Edits to a minibinder against a Rotaria FLYWCH-type domain-containing protein

Target sequence: MGEAFVTLTSEIQAKSPSISFINSNKGKPLLVADDYTFKLNKTTTSTKYWICTINGCAAKVHTDLNNGLMKTVGNHSHLPEKEKLEVREVREKIKQRAINETTPIPRIYDEECAKAMLSNTAIAILPSEREMSKKILFYIFLTVKIST

Starting binder sequence: NEREELLREVRQLMRAIRLLKNVIRNLGPRPELERPREELDELYEQAEELEDYIESGEEIDAERIRRILRRMRRKINRIQDSLERVMEEYFRD

In silico complex, binder last:
Amino acid sequence: MGEAFVTLTSEIQAKSPSISFINSNKGKPLLVADDYTFKLNKTTTSTKYWICTINGCAAKVHTDLNNGLMKTVGNHSHLPEKEKLEVREVREKIKQRAINETTPIPRIYDEECAKAMLSNTAIAILPSEREMSKKILFYIFLTVKIST
Amino acid sequence: NEREELLREVRQLMRAIRLLKNVIRNLGPRPELERPREELDELYEQAEELEDYIESGEEIDAERIRRILRRMRRKINRIQDSLERVMEEYFRD
Repeated sequence: MGEAFVTLTSEIQAKSPSISFINSNKGKPLLVADDYTFKLNKTTTSTKYWICTINGCAAKVHTDLNNGLMKTVGNHSHLPEKEKLEVREVREKIKQRAINETTPIPRIYDEECAKAMLSNTAIAILPSEREMSKKILFYIFLTVKIST
Repeated sequence: NEREELLREVRQLMRAIRLLKNVIRNLGPRPELERPREELDELYEQAEELEDYIESGEEIDAERIRRILRRMRRKINRIQDSLERVMEEYFRD
């Protein structure tokens, strides 16, 4: 390439809406766009339809089956809850480490919270290490029971 | 492919056992967890032997393997229920 040079130039010049994915408390995927969250509503043979998690909000996102963004539809009727997303992201990192490592959850909690640089508002709503441990350990039970 | 399906099932059980061992590890040393830990160790060893048998290339008795897997799943579910009760007491503050 040039491939690396051309690819970087194209990515810098064109900004498309970005999406990412996190897991809900029940282990189902949530789509995140512009600090809003969307849950999977329907999947056809070609398209996944995601709807805003807030009841009554008309905002939607359509993706292909490989989770590539196709389009956004409608407008949000509420402001994004950025601090809740900050906390959710930290919880997901702690959960994944707890599943994949032997490191004790209290240590994982301290490490991830320090790395996240949470806002004061996010810190105020962050579950304690004990509440986080409880939620994560019971989530592991749900994962085991469903898979067996 | 039946052999591949059975391997997936065995590995799924092994993953479930590892996850339950992680739960016990996070609760710390307690007398009431010693028996569940021993049972999980035994189940994991049994699963490893089953995995080796299925991977060996030898002719396998799939129906017998499925019966063994069903028994292992029942034991895992019982252990999980037991651990859930311990966790509920531990986190009851």

All structures and binding effects described here were computed, and none was measured.

Trial 1. The starting binder served as parent and received tyrosine in place of Leu27, methionine in place of Gln80, aspartate in place of Leu83 and glycine in place of Glu88. Gln80, in helix 3, had packed against target Phe141 and Val144. Leu27 had grazed target Leu137, Leu83 had grazed Phe141, and Glu88 had no steady contact. The edits made for a worse predicted binder and were discarded. Met80 added target Lys145, but binder Met87 lost Leu137 and Phe138. A charge beside Phe141 or a helix-loosening glycine may have been responsible.

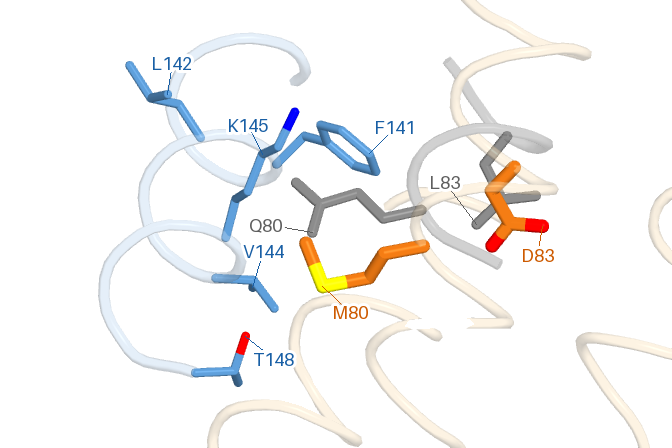
Methionine in place of Gln80 and aspartate in place of Leu83 near target Phe141, Val144 and Lys145, with old side chains gray, new ones orange and target residues blue. Here and below, any dashes link polar atoms that lie close in one sampled model; the description keeps to bonds found in a majority of the models.

Trial 2. Aspartate was put in place of Met87, a helix 3 residue resting on target Leu137, Phe138 and Phe141. The variant lost to the parent on predicted affinity. No reliable pose emerged, probably because this nonpolar patch could not compensate for burying a carboxylate.

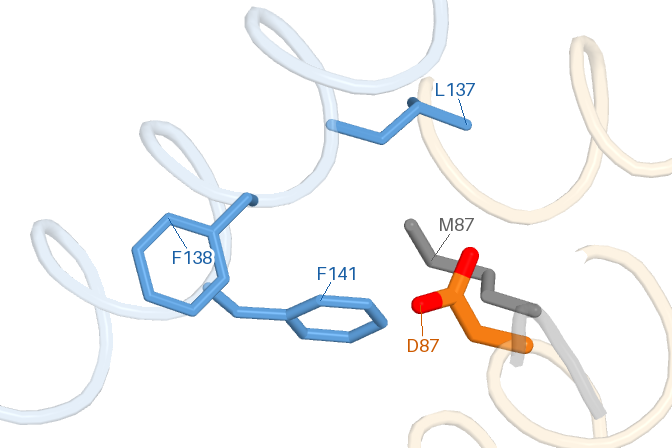
Aspartate in place of Met87, with target Leu137, Phe138 and Phe141.

Trial 3. Phenylalanine was introduced in place of Leu19, which sat in helix 1 against target Ile99, Ile140 and Val144. Computed binding dropped sharply, and the binder could not be placed with confidence. The site was hydrophobic but apparently a poor fit for a larger, rigid ring.

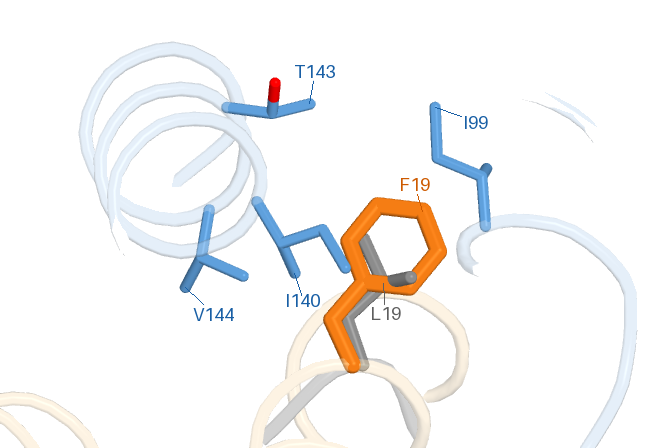
Phenylalanine in place of Leu19, with target Ile99, Ile140 and Val144.

Trial 4. The edit was leucine in place of Gln80, the neighbor of target Phe141 and Val144. Modelled binding improved, and the variant became the parent. Leu80 kept those contacts and reached target Lys145. A nonpolar side chain likely suited this surface, including the lysine's hydrocarbon stem, better than an amide did.

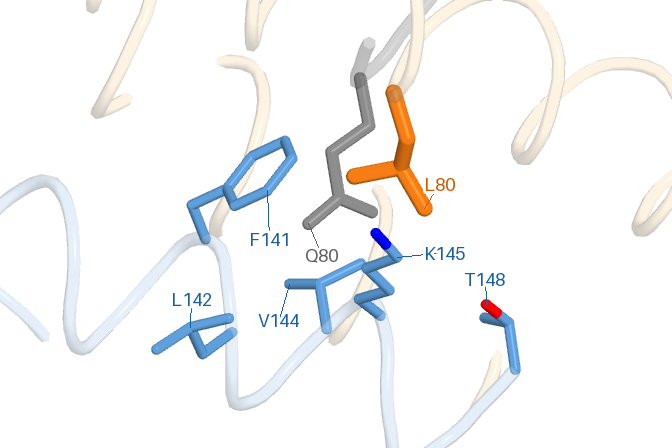
Leucine in place of Gln80, with target Phe141, Val144 and Lys145.

Trial 5. The binder received glutamate in place of Arg25, arginine in place of Leu27, isoleucine in place of Met87 and glutamine in place of Glu88. Arg25 had touched target Thr102 and Met87 the Leu137 patch, while Leu27 and Glu88 had only brushed Leu137 and Phe138, respectively. The combination made for a much worse predicted binder, with no dependable pose. Charge near Leu137 or a β-branched residue at 87 could have interfered, but neither was tested alone.

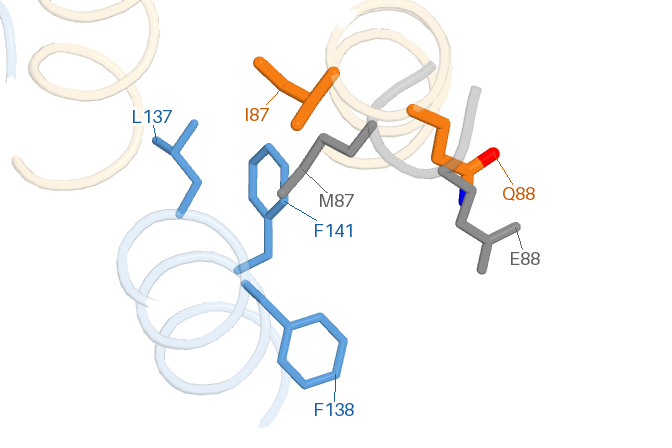
Isoleucine in place of Met87 and glutamine in place of Glu88, with target Leu137, Phe138 and Phe141.

Trial 6. Methionine in place of Leu80 was paired with threonine in place of Phe91. Leu80 had covered target Phe141, Val144 and Lys145, and Phe91, late in helix 3, had lain on Ser133, Lys134, Leu137 and Phe138. The parent won on computed affinity. Met80 retained the leucine's contacts, whereas Thr91 made only a backbone hydrogen bond to target Lys134. Loss of the ring's packing was the likelier cause.

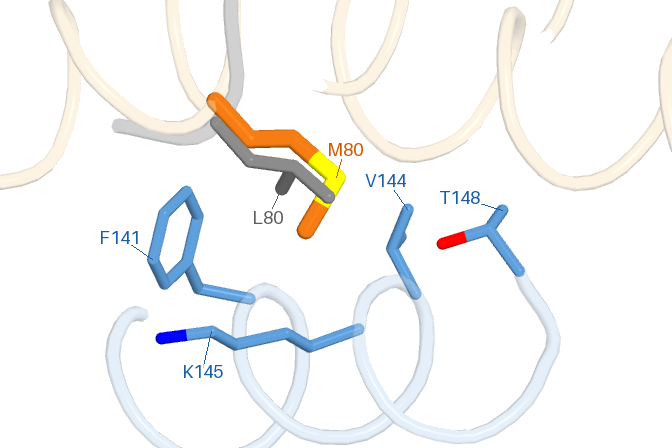
Methionine in place of Leu80, with target Phe141, Val144 and Lys145.

Trial 7. The edits were isoleucine in place of Leu20, glycine in place of Asn26 and leucine in place of Phe91. Leu20 had touched target Val144, and Phe91 the surface around Lys134. Asn26, in helix 1, had hydrogen-bonded to the backbone of target Ile105 and packed against it and Leu137. Predicted binding stayed about level, and the parent was retained. Ile20 kept Val144, Gly26 lost the hydrogen bond, and Leu91 held Lys134 and Phe138. New contacts, including a salt bridge from binder Asp81 to target Lys145, may have offset the losses.

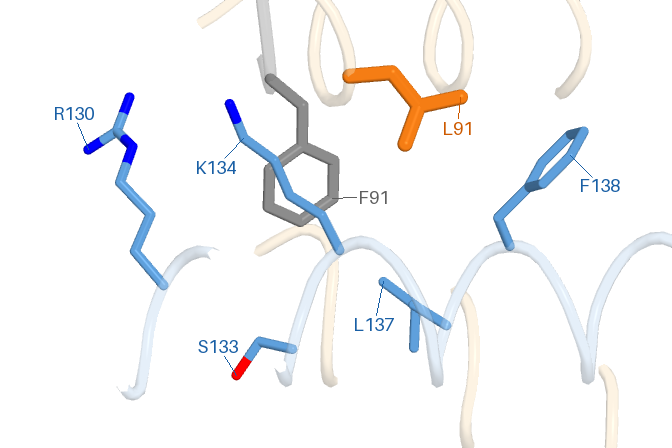
Leucine in place of Phe91, with target Ser133, Lys134, Leu137 and Phe138.

Trial 8. Leucine was tried in place of Glu88, which lay in helix 3 just within reach of target Phe138. Modelled binding was reduced. Leu88 found no steady partner, binder Tyr90 lost its backbone hydrogen bond to target Arg130, and binder Phe91 left Leu137. The effect seemed indirect, perhaps a shift of the helix end.

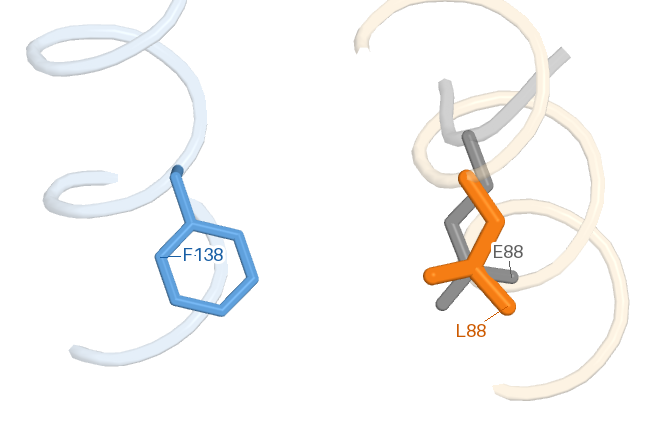
Leucine in place of Glu88, with target Phe138.

Trial 9. Phenylalanine in place of Arg25, which had rested on target loop residue Thr102, accompanied leucine in place of the peripheral Glu88. The pair made for a weaker predicted binder. Phe25 contacted target Pro104 instead, and the hydrogen bond to target Arg130 again disappeared. Because Leu88 had been unfavorable alone, the effect of Phe25 remained unclear.

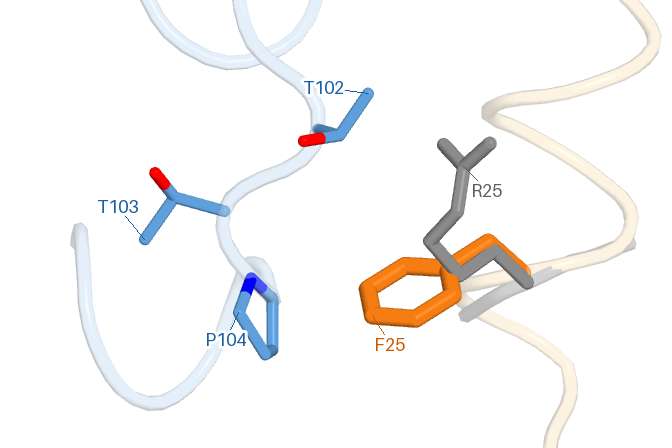
Phenylalanine in place of Arg25, with target Thr102 and Pro104.

Trial 10. The binder received isoleucine in place of Asn22, a helix 1 residue hydrogen-bonded to the backbone of target Ala98, and glutamate in place of Gln46, in helix 2 with no steady target contact. The variant won on predicted affinity and became the parent. Ile22 lightly touched target Ala98, Ile99 and Glu101, and binder Arg18 gained a hydrogen bond to the Ile99 backbone. Helix 1 may have seated better, although these contacts explained the gain only in part.

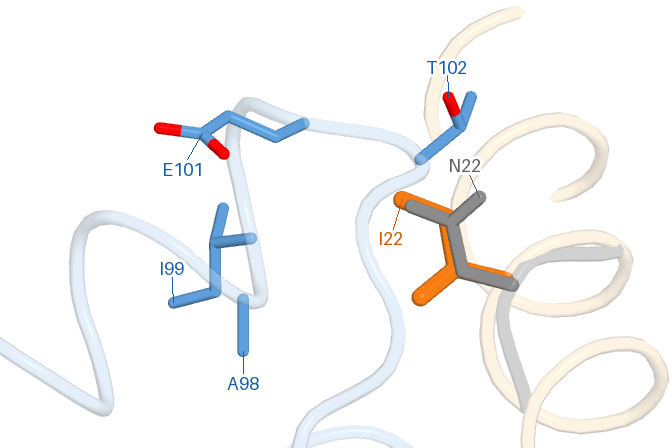
Isoleucine in place of Asn22, with target Ala98, Ile99 and Glu101.

Trial 11. The edits were isoleucine in place of Arg25, alanine in place of Glu39, arginine in place of Lys75 and tyrosine in place of Phe91. Arg25 had touched target Thr102, and Phe91 had spanned Arg130, Ser133, Lys134, Leu137 and Phe138. The other two had no stable target contacts. Computed binding rose, and all four edits were carried forward. Ile25 kept Thr102, and Tyr91 packed on Lys134 and Phe138, with a backbone hydrogen bond to Lys134. Binder Val23 and Leu27 closed onto target Leu137, suggesting better nonpolar packing, though no single edit could be credited.

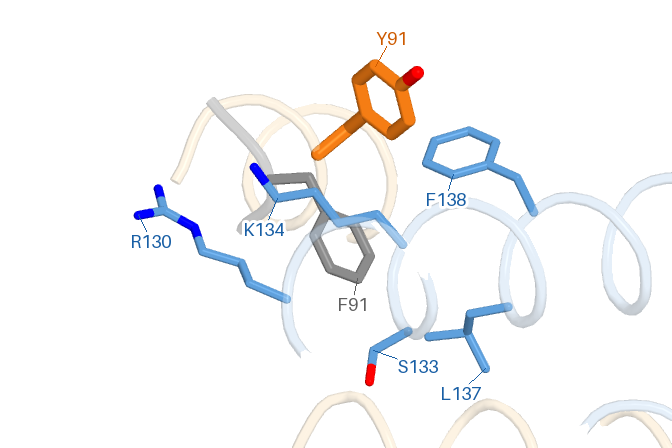
Tyrosine in place of Phe91, with target Arg130, Lys134 and Phe138.

Trial 12. The binder received asparagine in place of Gln12, isoleucine in place of Leu20, and tyrosines in place of Leu80 and Met87. Gln12 had grazed target Ser147, Leu20 had touched Val144, and the other two had flanked Phe141. Modelled binding was essentially unchanged, so the parent stood. Tyr80 and Tyr87 kept their positions' packing and hydrogen-bonded to the backbones of target Phe141 and Lys134, respectively. Losing the salt bridge from binder Glu84 to target Lys145, along with helix 1 contacts to Leu137, may have cancelled these gains.

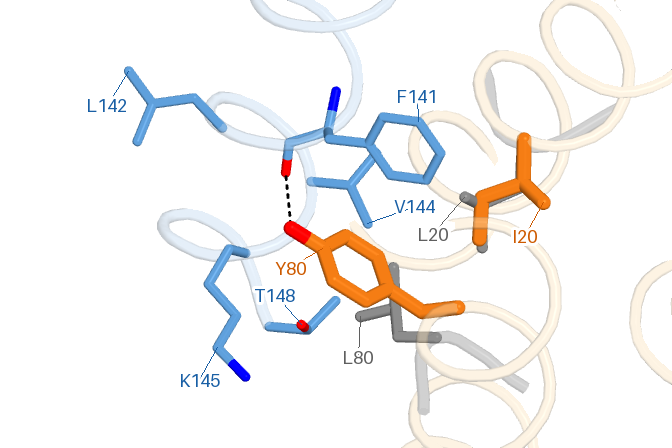
Tyrosine in place of Leu80 and isoleucine in place of Leu20, with target Phe141, Val144 and Lys145.

Trial 13. Glutamine in place of Ala16 was combined with methionine in place of Asn26. Ala16, in helix 1, had skimmed target Val144, Ser147 and Thr148, and Asn26 had bonded to the Ile105 backbone. The result was a far worse predicted binder. Gln16 hydrogen-bonded to target Ser147 and Met26 reached Pro104, but the Ile105 bond was lost, and binder Ile22 and Ile25 lost packing on target Ile99 and Thr102. Since Gly26 had been tolerated in trial 7, added bulk displacing helix 1 seemed likelier than the missing bond alone.

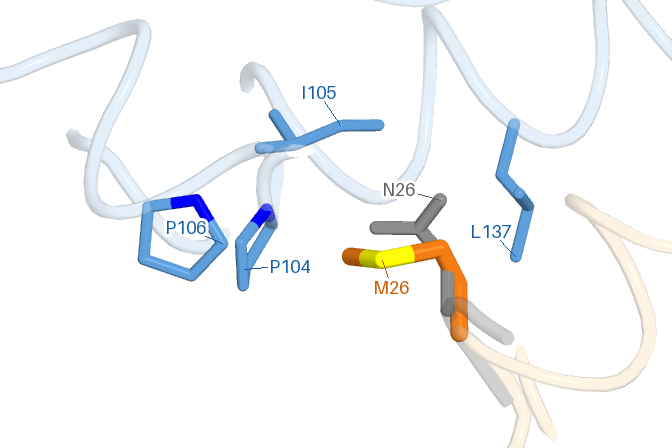
Methionine in place of Asn26, with target Pro104, Ile105 and Leu137.

Trial 14. The edits were phenylalanine in place of Leu19, glycine in place of Asn26, leucine in place of Met87 and tyrosine in place of Arg92. The old residues had contacted the target's Ile99 site, Ile105, the Leu137 patch and, faintly, Lys134, respectively. The variant lost heavily on computed affinity. Phe19 additionally touched target Thr143, but Gly26 lacked the Ile105 bond, Leu87 missed Leu137, and binder residues 23, 25 and 27 lost packing. Given trial 3, crowding by Phe19 probably contributed.

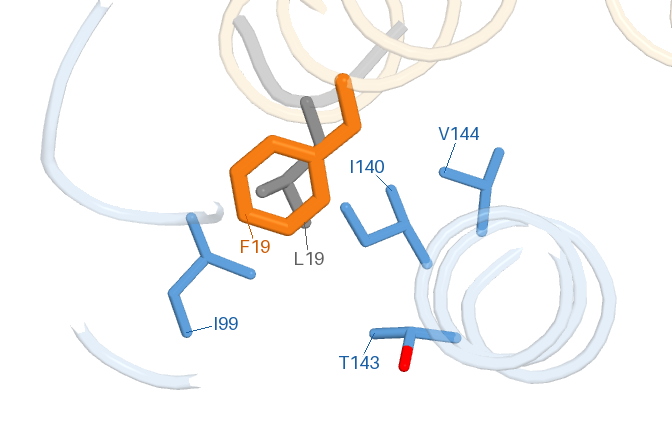
Phenylalanine in place of Leu19, with target Ile99, Ile140, Thr143 and Val144.

Trial 15. Helix 3 received arginine in place of Asn77, phenylalanine in place of Met87 and lysine in place of Tyr90. Asn77 had hydrogen-bonded to target Thr148, Met87 had covered Leu137, Phe138 and Phe141, and Tyr90 had touched Lys134 and Leu137. Predicted binding rose, and the edits were kept. Arg77 packed on target Thr148 and bonded to its backbone, Phe87 spanned Lys134, Leu137 and Phe141, and Lys90 made a backbone hydrogen bond to Arg130. Aromatic packing with polar anchors on either side plausibly helped, but the contributions were not separated.

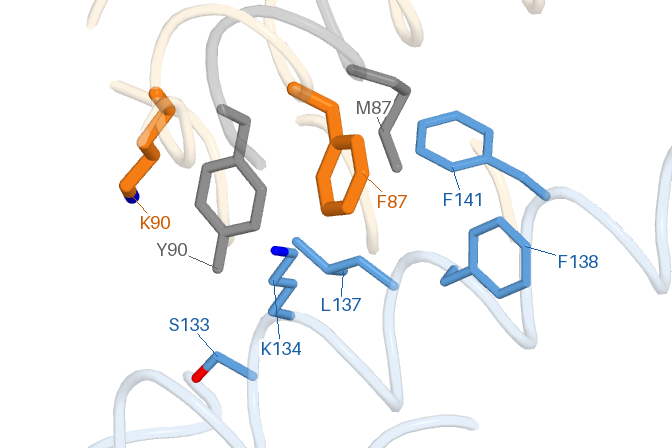
Phenylalanine in place of Met87 and lysine in place of Tyr90, with target Lys134, Leu137 and Phe141.

The best design was that of trial 15, which also carried the edits from trials 4, 10 and 11. Its interface was modelled with confidence, and it was predicted to bind far better than the starting design.

Final binder sequence: NEREELLREVRQLMRAIRLLKIVIINLGPRPELERPREALDELYEEAEELEDYIESGEEIDAERIRRILRRMRRRIRRILDSLERVFEEKYRD

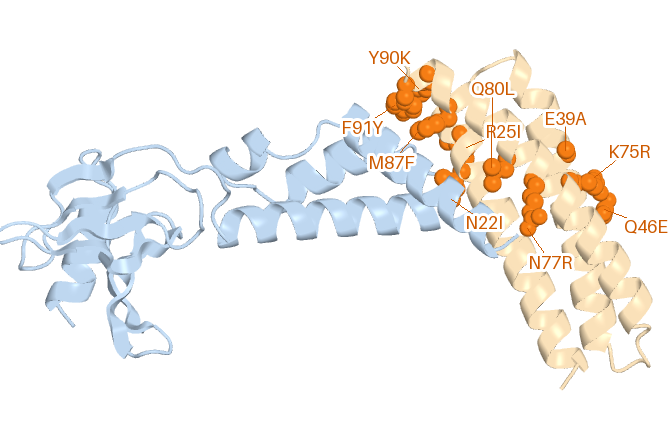
The final complex, with the target pale blue, the binder pale orange and side chains that differ from the start as orange spheres.

Overall, the predictions favored nonpolar coverage of target Ile99, Leu137, Ile140, Phe141 and Val144 by binder helices 1 and 3. Single edits supported leucine over phenylalanine at 19, leucine over glutamine at 80, methionine over aspartate at 87 and glutamate over leucine at 88. Grouped edits were consistent with isoleucine at 22 and 25 and aromatic rings at 87 and 91. At the edges, the favored design paired binder Asn26 with the target Ile105 backbone, Arg77 with Thr148, Glu84 with Lys145, and Asp93 and the Lys90 backbone with Arg130. The predictions argued against charge in the hydrophobic center and a ring at 19 and, less firmly, against added bulk at 16 and 26 or a small polar residue at 91.